# Tuning a minibinder against glucokinase

The target is glucokinase from Bacillales.

Target sequence: MKRNNAQLSQAEQLYGVGVDIGGTKIMIVIANQTGDIVYRKKVNTSGEFDVISEHITESLRAAGISLDQVVAMGFGVPGITNSEEGTVIEAPALQWNHLPFRECLQRYFDKPIFVDNDVNCTALGEKWLGSAKNSEDFVVVAIGTGVGSAIMANGSLVKGSSHMAGEVAYLVVEQDVLSDSVNAFGDFGQFEKKISGVALSQYGALPHELFEQYTRGDEKSKAIIQQFVTDLSIGIANMVSLLNPQKVILCGGVSQSLGPVLELIRSTVSSLTPIPTSIELTSIGEEAGAIGAVALAFEKAGMDLNRGDWHENAYRTQLS

Starting binder sequence: MKKTLFKSKDIEVVQEGDEVKLIDRKTGEILYTLKLKGPISFLTVTWENDDGEKVQIFIFVKKQ

The two are predicted to dock like this:
Amino acid sequence: MKRNNAQLSQAEQLYGVGVDIGGTKIMIVIANQTGDIVYRKKVNTSGEFDVISEHITESLRAAGISLDQVVAMGFGVPGITNSEEGTVIEAPALQWNHLPFRECLQRYFDKPIFVDNDVNCTALGEKWLGSAKNSEDFVVVAIGTGVGSAIMANGSLVKGSSHMAGEVAYLVVEQDVLSDSVNAFGDFGQFEKKISGVALSQYGALPHELFEQYTRGDEKSKAIIQQFVTDLSIGIANMVSLLNPQKVILCGGVSQSLGPVLELIRSTVSSLTPIPTSIELTSIGEEAGAIGAVALAFEKAGMDLNRGDWHENAYRTQLS
Amino acid sequence: MKKTLFKSKDIEVVQEGDEVKLIDRKTGEILYTLKLKGPISFLTVTWENDDGEKVQIFIFVKKQ
């Protein structure tokens, strides 16, 4: 009779691997169950799973962490994901279309694999280790090359019926309609055309340079940045009136330049909606997505990150 | 005192004081006995179930 091949071991620390896959860069974070980050690395993006898996393997080796200590691995991906199936419905920047993401990575790692949208992972990171720790209702607005958002309501991410909740790039206002400006799926959205880093770059300077010029009193940059603040504040005010969030957290590369106009954004939003909210810049910065991917891994494995402890009973994760 | 930490059709994990035992439920054999190192421990248990799935659980345990 073949004996059961079960094994039992004891560890003082368990780890999660979080990977934020961007169009240009991949951020890898390894953290323990209490939120201590023990490894971080940024590499150039590849859509090839053997390259992605080698980066993860090298990161574990560099951190001195064996795979046996890893609870799970979480991934943030640009575009549309079905987290329950572990599939990427569409990520054009990576040339992924209806990709069985979990299955592809499962060939390299005998560990649970979880995937979500990159901005959803950013929201999980802000909830775990950022300024949203004590918030059950908040919005993250990511302003970079494009614009996206994530919505936490009643302590849970809002996914939407087709996994597209929070696609604020496609917000419209009356002037868009009057100008015969319409959204098309796959194109830059009307809101995104007003406030993204790509939109700001059309003025012949990097976004941060425009904000520097504004701070110095340059009249052309002042007009540009005032229009940006107005457009952003309209979008935020509408989100606030729809969702009543405790806070709105601004992140992404453009948000690094928003300090000088943050009070103007706050005052403009408060003039547009009577519903109170706190408007803040990310305290975590560019690692929030990877940190959130670790949080995804731990939560799917059964950790209650809101309480800061594991459930007293055993947690089951599927390895294959 | 004996406390069942986890039980499936394949394995059982029990705590007796500062010891944890992994039991094969098909044979009744104690496969492992592990002494808890501190007042709080994280245990990893892995096995293959009848469907051929590799299962891993994590057990948060306190010394009795």
């Amino acid at each position: 009779m073949k004996r059961n091949n079960a094994q039992l071991s004891q560890a003082e620390q368990l780890y999660g691997v979080g990977v934020d896959i961007g169009g240009t860069k991949i951020m890898i974070v390894i953290a323990n169950q209490t939120g201590d980050i023990v490894y971080r690395k940024k590499v150039n993006t590849s859509g090839e799973f053997d390259v992605i898996s080698e980066h993860i393997t090298e990161s574990l080796r560099a951190a001195g962490i064996s795979l046996d200590q890893v609870v799970a691995m979480g991934f943030g991906v640009p575009g549309i994901t079905n987290s329950e199936e572990g599939t990427v419905i569409e990520a054009p920047a990576l040339q992924w279309n209806h990709l069985p993401f979990r299955e592809c990575l499962q060939r390299y790692f005998d560990k649970p694999i979880f995937v979500d949208n990159d901005v959803n992972c950013t929201a999980l990171g802000e909830k775990w280790l950022g300024s949203a720790k004590n918030s059950e209702d908040f919005v993250v607005v990511a302003i970079g090359t494009g614009v996206g958002s994530a919505i936490m309501a009643n302590g849970s991410l809002v996914k939407g019926s087709s996994h597209m909740a929070g696609e604020v790039a496609y917000l419209v206002v009356e002037q868009d309609v009057l100008s015969d400006s319409v959204n098309a799926f796959g194109d830059f959205g009307q809101f995104e055309k007003k406030i993204s880093g790509v939109a700001l770059s059309q003025y012949g300077a990097l976004p941060h340079e425009l904000f520097e010029q504004y701070t110095r009193g340059d009249e052309k940059s002042k007009a540009i940045i005032q229009q940006f603040v107005t457009d952003l504040s309209i979008g935020i005010a509408n989100m606030v009136s729809l969702l009543n969030p405790q806070k709105v957290i601004l992140c992404g590369g453009v948000s690094q330049s928003l300090g000088p106009v943050l009070e103007l954004i706050r005052s403009t939003v408060s003039s547009l909606t009577p519903i109170p909210t706190s408007i803040e810049l990310t305290s975590i910065g560019e690692e929030a997505g990877a940190i959130g991917a670790v949080a995804l891994a731990f939560e799917k494995a059964g950790m209650d990150l809101n309480r800061g402890d594991w459930h007293e009973n055993a947690y089951r994760t599927q390895l294959s | 005192m004996k406390k069942t930490l986890f039980k499936s059709k394949d394995i059982e994990v029990v705590q007796e004081g500062d010891e944890v035992k992994l039991i094969d439920r098909k044979t009744g054999e104690i496969l492992y006995t592990l002494k808890l190192k501190g007042p709080i421990s994280f245990l990893t248990v892995t096995w293959e179930n009848d469907d051929g799935e590799k299962v891993q659980i994590f057990i948060f345990v306190k010394k009795q």

All structures and effects described here are a model's predictions, and none has been verified by experiment.

## 1. Phe42→Val/Ile57→Lys/Phe58→Ile

The Phe42→Val/Ile57→Lys/Phe58→Ile variant is predicted to bind worse than the starting design, which remains the running best. It trades aromatic rings on the binder's fifth and sixth strands for smaller branched side chains and puts a charge at position 57. Neither design can be placed reliably on the target, so contacts cannot explain the difference.

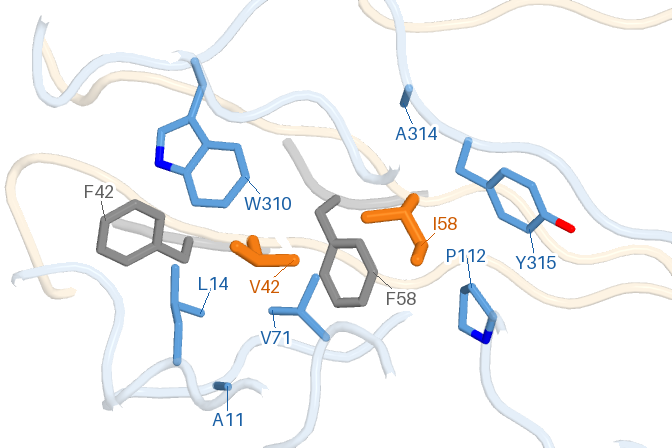
Phe42→Val and Phe58→Ile near target Leu14, Val71 and Trp310, with old side chains in gray, new ones in orange and target residues in blue. Throughout, dashed lines are the polar contacts of just the one model drawn; some don't hold up in repeat predictions, and the text doesn't count them.

## 2. Leu5→Tyr/Leu22→Lys

Set against the running best, Leu5→Tyr/Leu22→Lys underperforms in the model. The binder's first strand gains an aromatic ring, and its third swaps a hydrophobic side chain for a charged one. There is still no dependable binding mode to interpret, and both mutations are dropped.

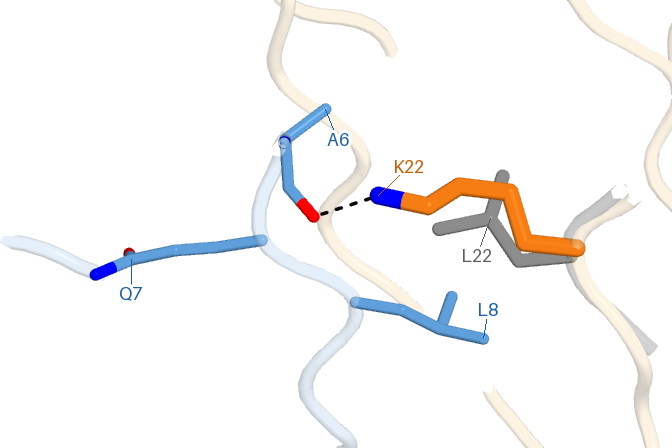
Leu22→Lys beside target Ala6, Gln7 and Leu8.

## 3. Ile11→Leu/Thr44→Ile

Once Ile11→Leu/Thr44→Ile is made, the binder is expected to grip the target far more tightly, and this variant becomes the running best.

A defined interface now appears. Binder Leu11 rests against target Ala6. Binder Ile44 forms a backbone hydrogen bond with target Ser9, as paired strands do, and lays its side chain against target Leu14. Threonine could make the same backbone bond, but isoleucine replaces its hydroxyl with a larger nonpolar group, plausibly a better partner for leucine. The mutations arrive together, so neither can take sole credit.

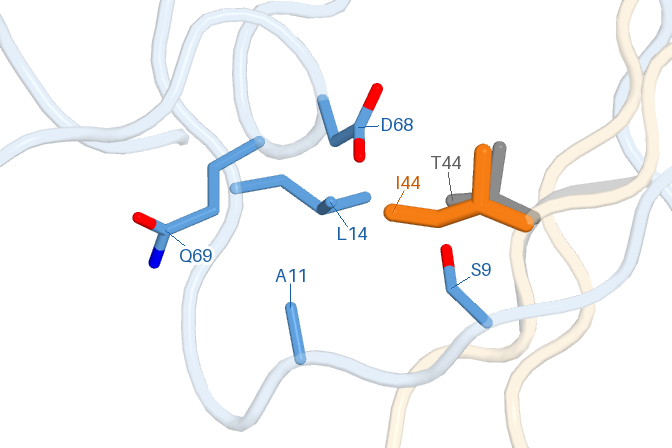
Thr44→Ile with target Ser9, Leu14 and Asp68.

## 4. Gln56→Met/Ile57→Tyr

The prediction for Gln56→Met/Ile57→Tyr is a setback. Binder Gln56 hydrogen bonds to target Lys111. Methionine keeps the backbone bond to target Thr317 but, lacking an amide, merely leans on the lysine. Binder Tyr57 still meets target Arg316 but gives up Tyr315. Elsewhere, binder Leu22 leaves target Ala6, and binder Glu53 loses its hydrogen bond to target Gln318. These losses may add up.

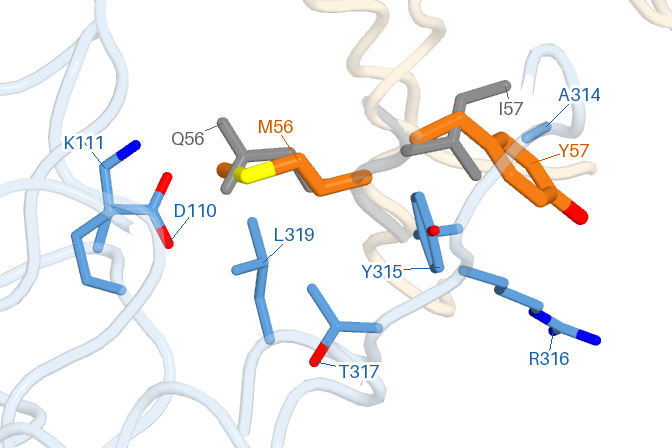
Gln56→Met/Ile57→Tyr among target Lys111, Tyr315, Arg316 and Thr317.

## 5. Lys3→Arg/Val45→Ala

The Lys3→Arg/Val45→Ala variant probably binds worse than the running best, according to the model. Binder Arg3 preserves the salt bridge to target Glu312, and binder position 45 only grazes target Gln7 and Leu8 either way. Other contacts shift in both directions: binder Leu22 leaves target Leu8, for instance, while binder Val20 reaches it. Alanine favors strands less than valine does, so the cost may lie in the binder's own sheet.

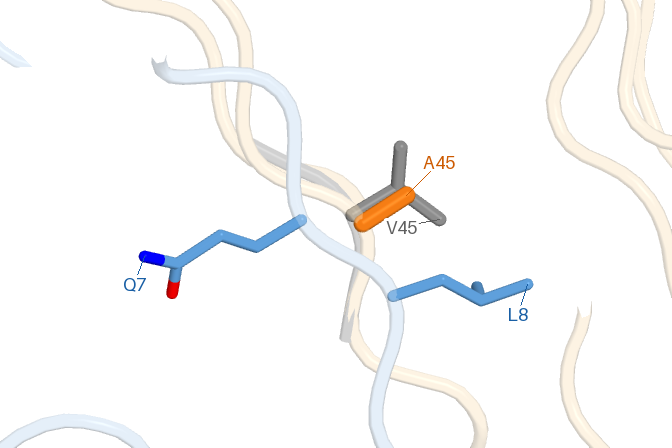
Val45→Ala next to target Gln7 and Leu8.

## 6. Leu36→Phe/Phe58→Tyr

Leu36→Phe/Phe58→Tyr falls far short of the running best in predicted binding. Binder position 36 stays at the fringe of target Gln10. Binder Phe58 sits against target Leu14 and Val71, a natural home for a nonpolar ring. Tyrosine keeps those neighbors and hydrogen bonds to the Val71 backbone, but loses the backbone pairing with target Tyr315. Binder Lys35 and Lys37 also release target Gln10, and binder Gln56 loses its bond to target Lys111. The new hydrogen bond apparently cannot compensate.

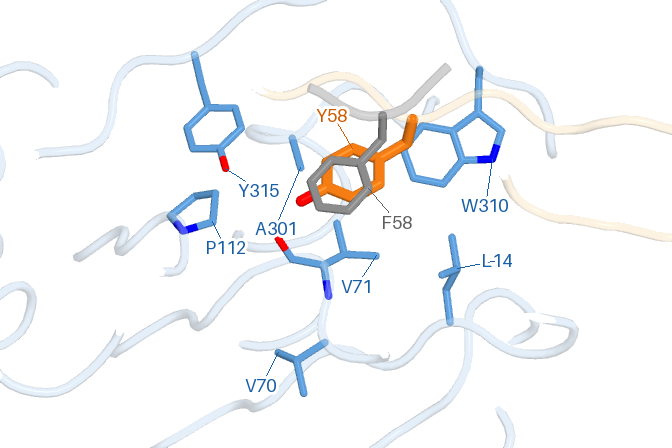
Phe58→Tyr with target Leu14, Val71 and Tyr315.

## 7. Phe6→Trp/Val20→Ala/Phe58→Tyr

With Phe6→Trp/Val20→Ala/Phe58→Tyr in place, the modelled grip is looser than that of the running best. This time binder Tyr58 keeps its hydrophobic neighbors and backbone pairing, and adds hydrogen bonds to target Lys111 and the Val70 backbone. Binder positions 6 and 20 hardly reach the target before or after. However, the salt bridge from binder Lys3 to target Glu312 disappears, as do contacts made by binder Leu43 and Ile59. A well-connected side chain evidently does not guarantee a better design.

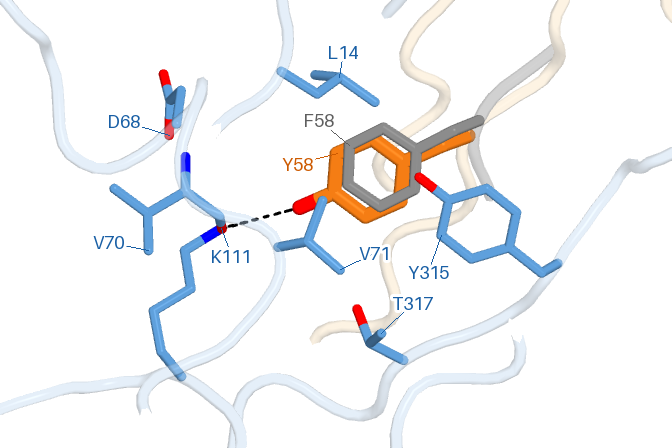
Phe58→Tyr with target Val70, Val71, Lys111 and Tyr315.

## 8. Ser41→Gln/Phe60→Arg

Ser41→Gln/Phe60→Arg amounts to a predicted improvement, and both mutations are carried forward. Binder Ser41 hydrogen bonds to target Gln10, whereas the longer glutamine lies along both Gln10 and Glu12. Binder Arg60 gives up phenylalanine's contact with target Trp310, His311 and Glu312, only skimming Asp309 and Trp310, while binder Phe58 picks up that tryptophan.

A positive charge may suit this acidic loop, although no salt bridge from the arginine appears. Binder Glu53 and Lys54 also lose their hold on the target's tail, so the contacts explain the gain only in part.

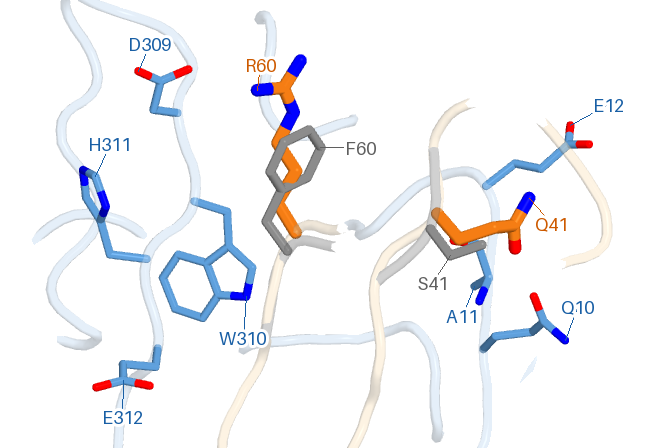
Ser41→Gln/Phe60→Arg near target Gln10, Glu12, Asp309 and Trp310.

## 9. Trp47→Ile/Gln56→Met

The Trp47→Ile/Gln56→Met variant is computed to bind worse than the running best. The broad ring of binder Trp47 covers target Ala6, which isoleucine scarcely reaches. Binder Met56 again forfeits the hydrogen bond to target Lys111, and binder Phe58 leaves target Trp310. New backbone bonds form with target Thr317 and Asn5, but seem not to repay those losses.

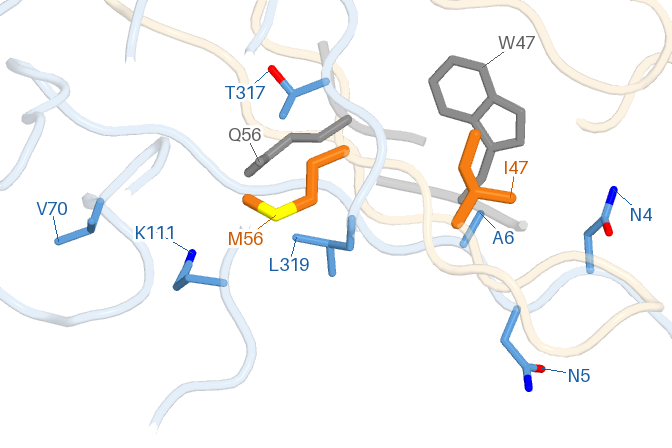
Trp47→Ile/Gln56→Met with target Asn5, Ala6, Lys111 and Thr317.

## 10. Ile40→Val/Asp51→Glu

Compared with the running best, Ile40→Val/Asp51→Glu is predicted to underperform. Both mutations are conservative and peripheral: binder position 40 just brushes target Glu12, and position 51 has no lasting partner. Binder Lys37 and Gln41 stop resting against target Gln10, while binder Val55 gains target Arg316. The effect is presumably indirect.

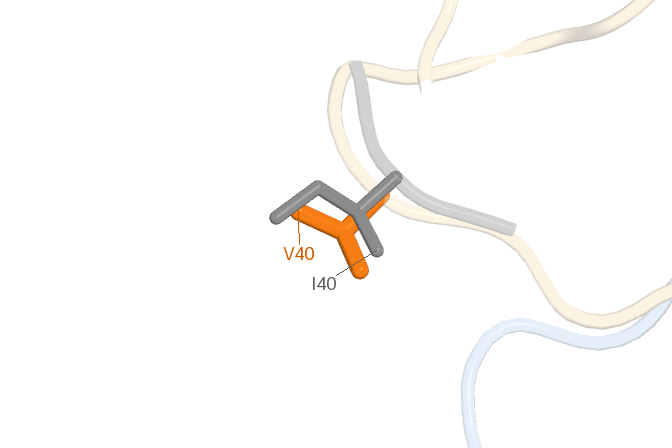
Ile40→Val, with no target residue close enough to draw.

## 11. Ile40→Arg/Phe42→Ile/Ile57→Val

After Ile40→Arg/Phe42→Ile/Ile57→Val, the binder is predicted to hold the target more tightly, making this the new running best.

Binder Ile42 keeps the backbone bond to target Ala11 and the contacts with Gln13 and Leu14, while shedding phenylalanine's reach to Glu12, Gln33 and Trp310. Binder Arg40 and Val57 remain marginal, though the arginine brings a positive charge near target Glu12. Binder Gln56 gains a hydrogen bond to the backbone of target Val71. Compact, strand-favoring side chains may let the sheet settle better, but no mutation is tested alone.

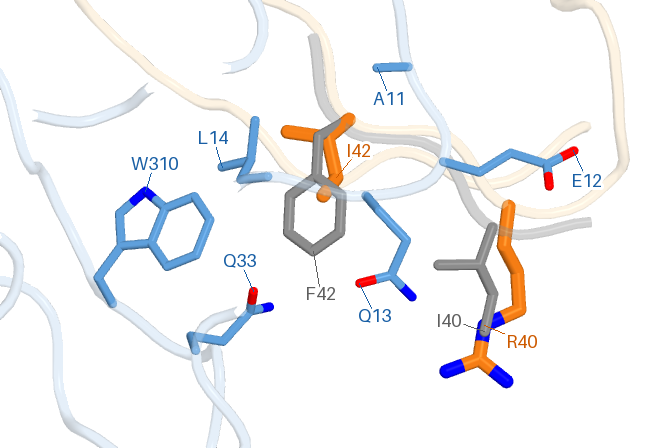
Ile40→Arg and Phe42→Ile beside target Ala11, Glu12, Gln13 and Leu14.

## 12. Lys26→Glu/Val45→Ser

The computed verdict on Lys26→Glu/Val45→Ser is a large setback, and the binder no longer finds a clear position on the target. Direct contacts do not explain this, since binder Lys26 has no steady partner and Val45 only grazes target Gln7 and Leu8. Like alanine earlier, serine may weaken the strand that pairs with the target, though the charge reversal could also matter.

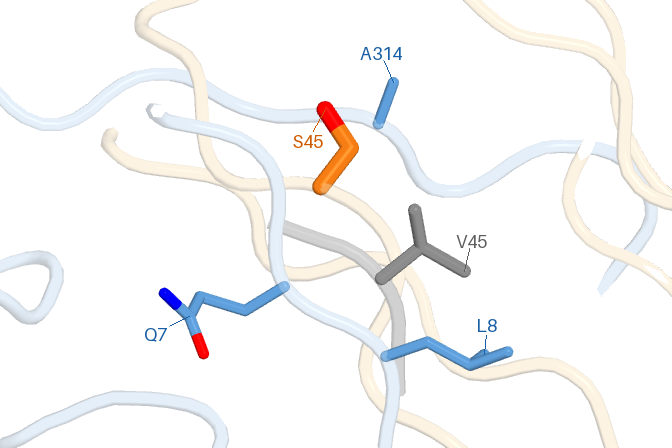
Val45→Ser laid onto the earlier design's pose, near target Gln7, Leu8 and Ala314.

## 13. Leu31→His/Lys37→Val/Phe58→Gly

The Leu31→His/Lys37→Val/Phe58→Gly variant is expected to bind far worse, and its placement becomes uncertain. In the running best, binder Leu31 touches target Arg3, binder Lys37 holds target Gln10, and binder Phe58 nestles against target Leu14, Val71 and Tyr315. Glycine removes that ring and makes the backbone more flexible. It is a plausible culprit, but all three mutations alter interface positions.

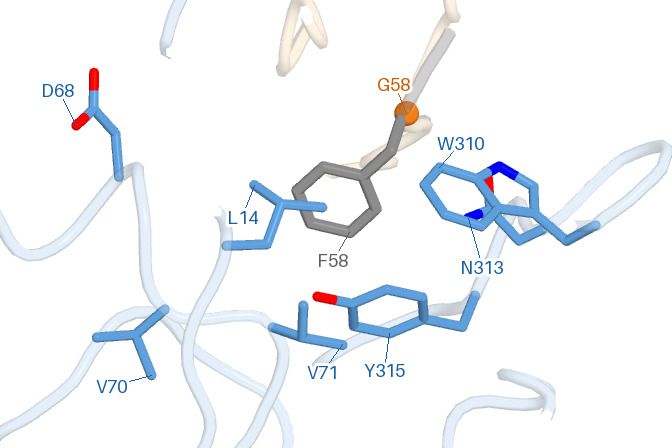
Phe58→Gly laid onto the earlier design's pose, with target Leu14, Val71 and Tyr315.

## 14. Leu22→Phe/Glu53→Gln

In the model, Leu22→Phe/Glu53→Gln trails the running best by a wide margin. Binder Phe22 still meets target Leu8, while binder Gln53 retains little of glutamate's contact with target Arg316, perhaps because the charge attraction is gone. Binder Leu34 also leaves target Ser9, and binder Gln56 loses its bond to target Val71. The bulkier ring may be nudging the sheet out of position.

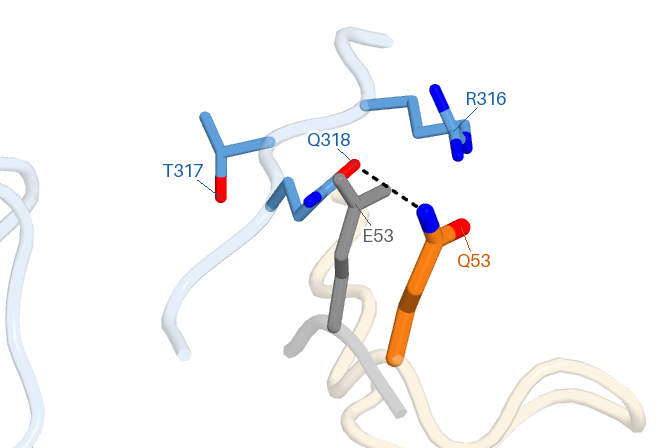
Glu53→Gln beside target Arg316, Thr317 and Gln318.

## 15. Leu36→Lys/Gln56→Asn

Once Leu36→Lys/Gln56→Asn is made, the predicted grip is far looser than that of the running best, and no reliable complex emerges. Binder Gln56 hydrogen bonds to both target Lys111 and the Val71 backbone. Asparagine has the same amide on a shorter stem and may not reach them. Binder Leu36 hardly meets the target, so any harm from lysine there could come through the binder's fold.

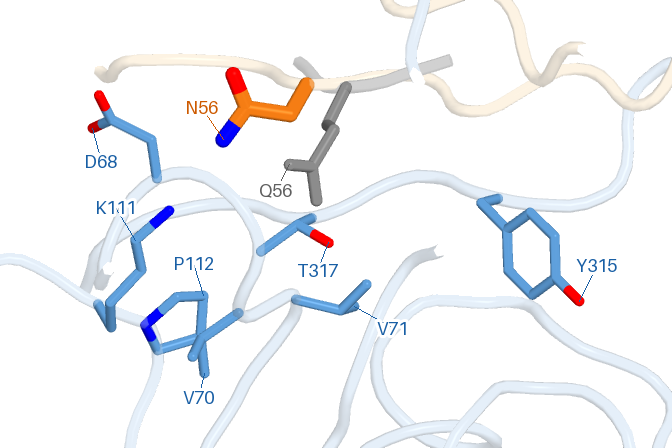
Gln56→Asn among target Val71, Lys111 and Tyr315.

## 16. Ile44→Thr/Phe58→Lys/Arg60→Phe

Ile44→Thr/Phe58→Lys/Arg60→Phe comes out as a major predicted setback, leaving the binding mode unresolved. Two mutations restore starting residues, and the other replaces a ring with a charge. Binder Ile44 and Phe58 both lean on target Leu14 in the running best, so making both polar probably strips that patch of its hydrophobic cover.

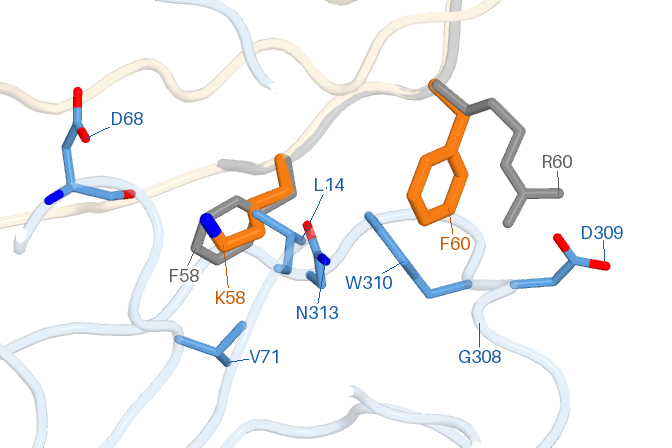
Phe58→Lys and Arg60→Phe laid onto the earlier design's pose, near target Leu14, Val71, Asp309 and Trp310.

## 17. Leu34→Phe/Lys35→Asn

The Leu34→Phe/Lys35→Asn variant is predicted to bind much worse than the running best. Binder Leu34 lies against target Leu8 and Ser9, whereas phenylalanine meets Leu8 and Gln10. Binder position 35 loses its backbone hydrogen bond to target Gln10. Asparagine has the same backbone atoms as lysine, so this loss suggests a local shift, possibly to accommodate the larger ring.

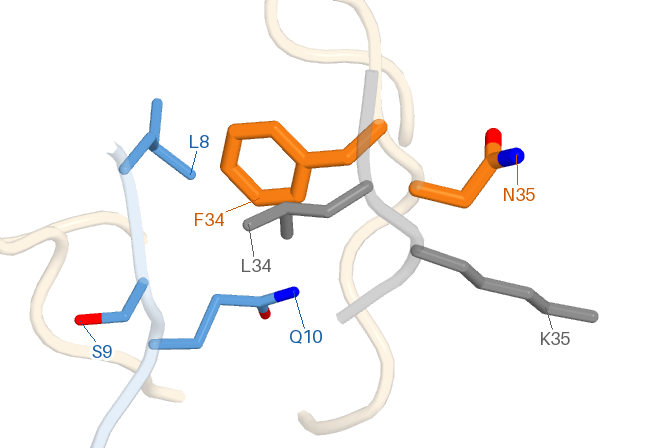
Leu34→Phe/Lys35→Asn beside target Leu8, Ser9 and Gln10.

## The resulting design

The best design overall is variant 11, which carries Ile11→Leu/Ile40→Arg/Ser41→Gln/Phe42→Ile/Thr44→Ile/Ile57→Val/Phe60→Arg. It is predicted to bind far better than the starting design, with a confidently modelled interface.

Final binder sequence: MKKTLFKSKDLEVVQEGDEVKLIDRKTGEILYTLKLKGPRQILIVTWENDDGEKVQVFIRVKKQ

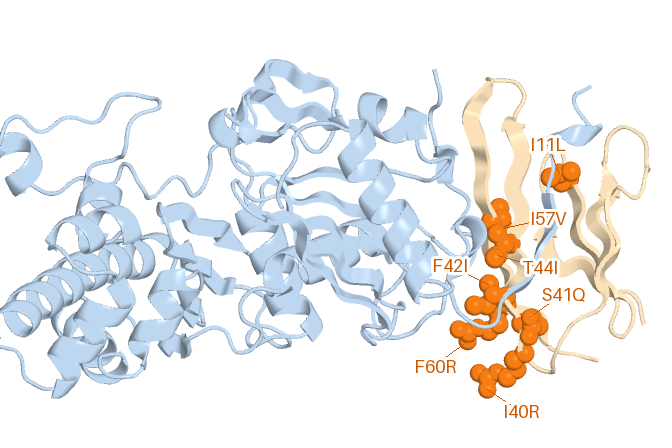
The whole final complex, with the target in pale blue, the binder in pale orange and side chains that differ from the start as orange spheres.

## What this target wants from a binder

The predictions favor a strand that pairs with the target's N-terminal segment, with binder Ile42, Ile44 and Thr46 making backbone bonds to target Ala11, Ser9 and Gln7, respectively. They also favor nonpolar cover for target Leu14, supplied by those two isoleucines and binder Phe58, whose ring extends to target Val71 and Tyr315. Binder Leu11 and Trp47 cover target Ala6, while binder Leu22, Tyr32 and Leu34 meet target Leu8.

Around this center, the favored polar groups match their partners in reach and charge. Binder Gln56 spans target Lys111 and the Val71 backbone, and binder Lys35, Lys37 and Gln41 gather around target Gln10. Binder Glu29, Glu48 and Lys54 form salt bridges with target Arg3, Lys2 and Asp110, respectively, though no variant tests them.

Because mutations always come in groups, the cautions are inferences. The predictions disfavor variants that replace binder Phe58 or Gln56, shrink Val45 or Trp47, or put phenylalanine in place of Leu22, Leu34 or Leu36. They favor keeping strand pairing and hydrophobic cover intact over adding a hydrogen bond at the expense of contacts elsewhere.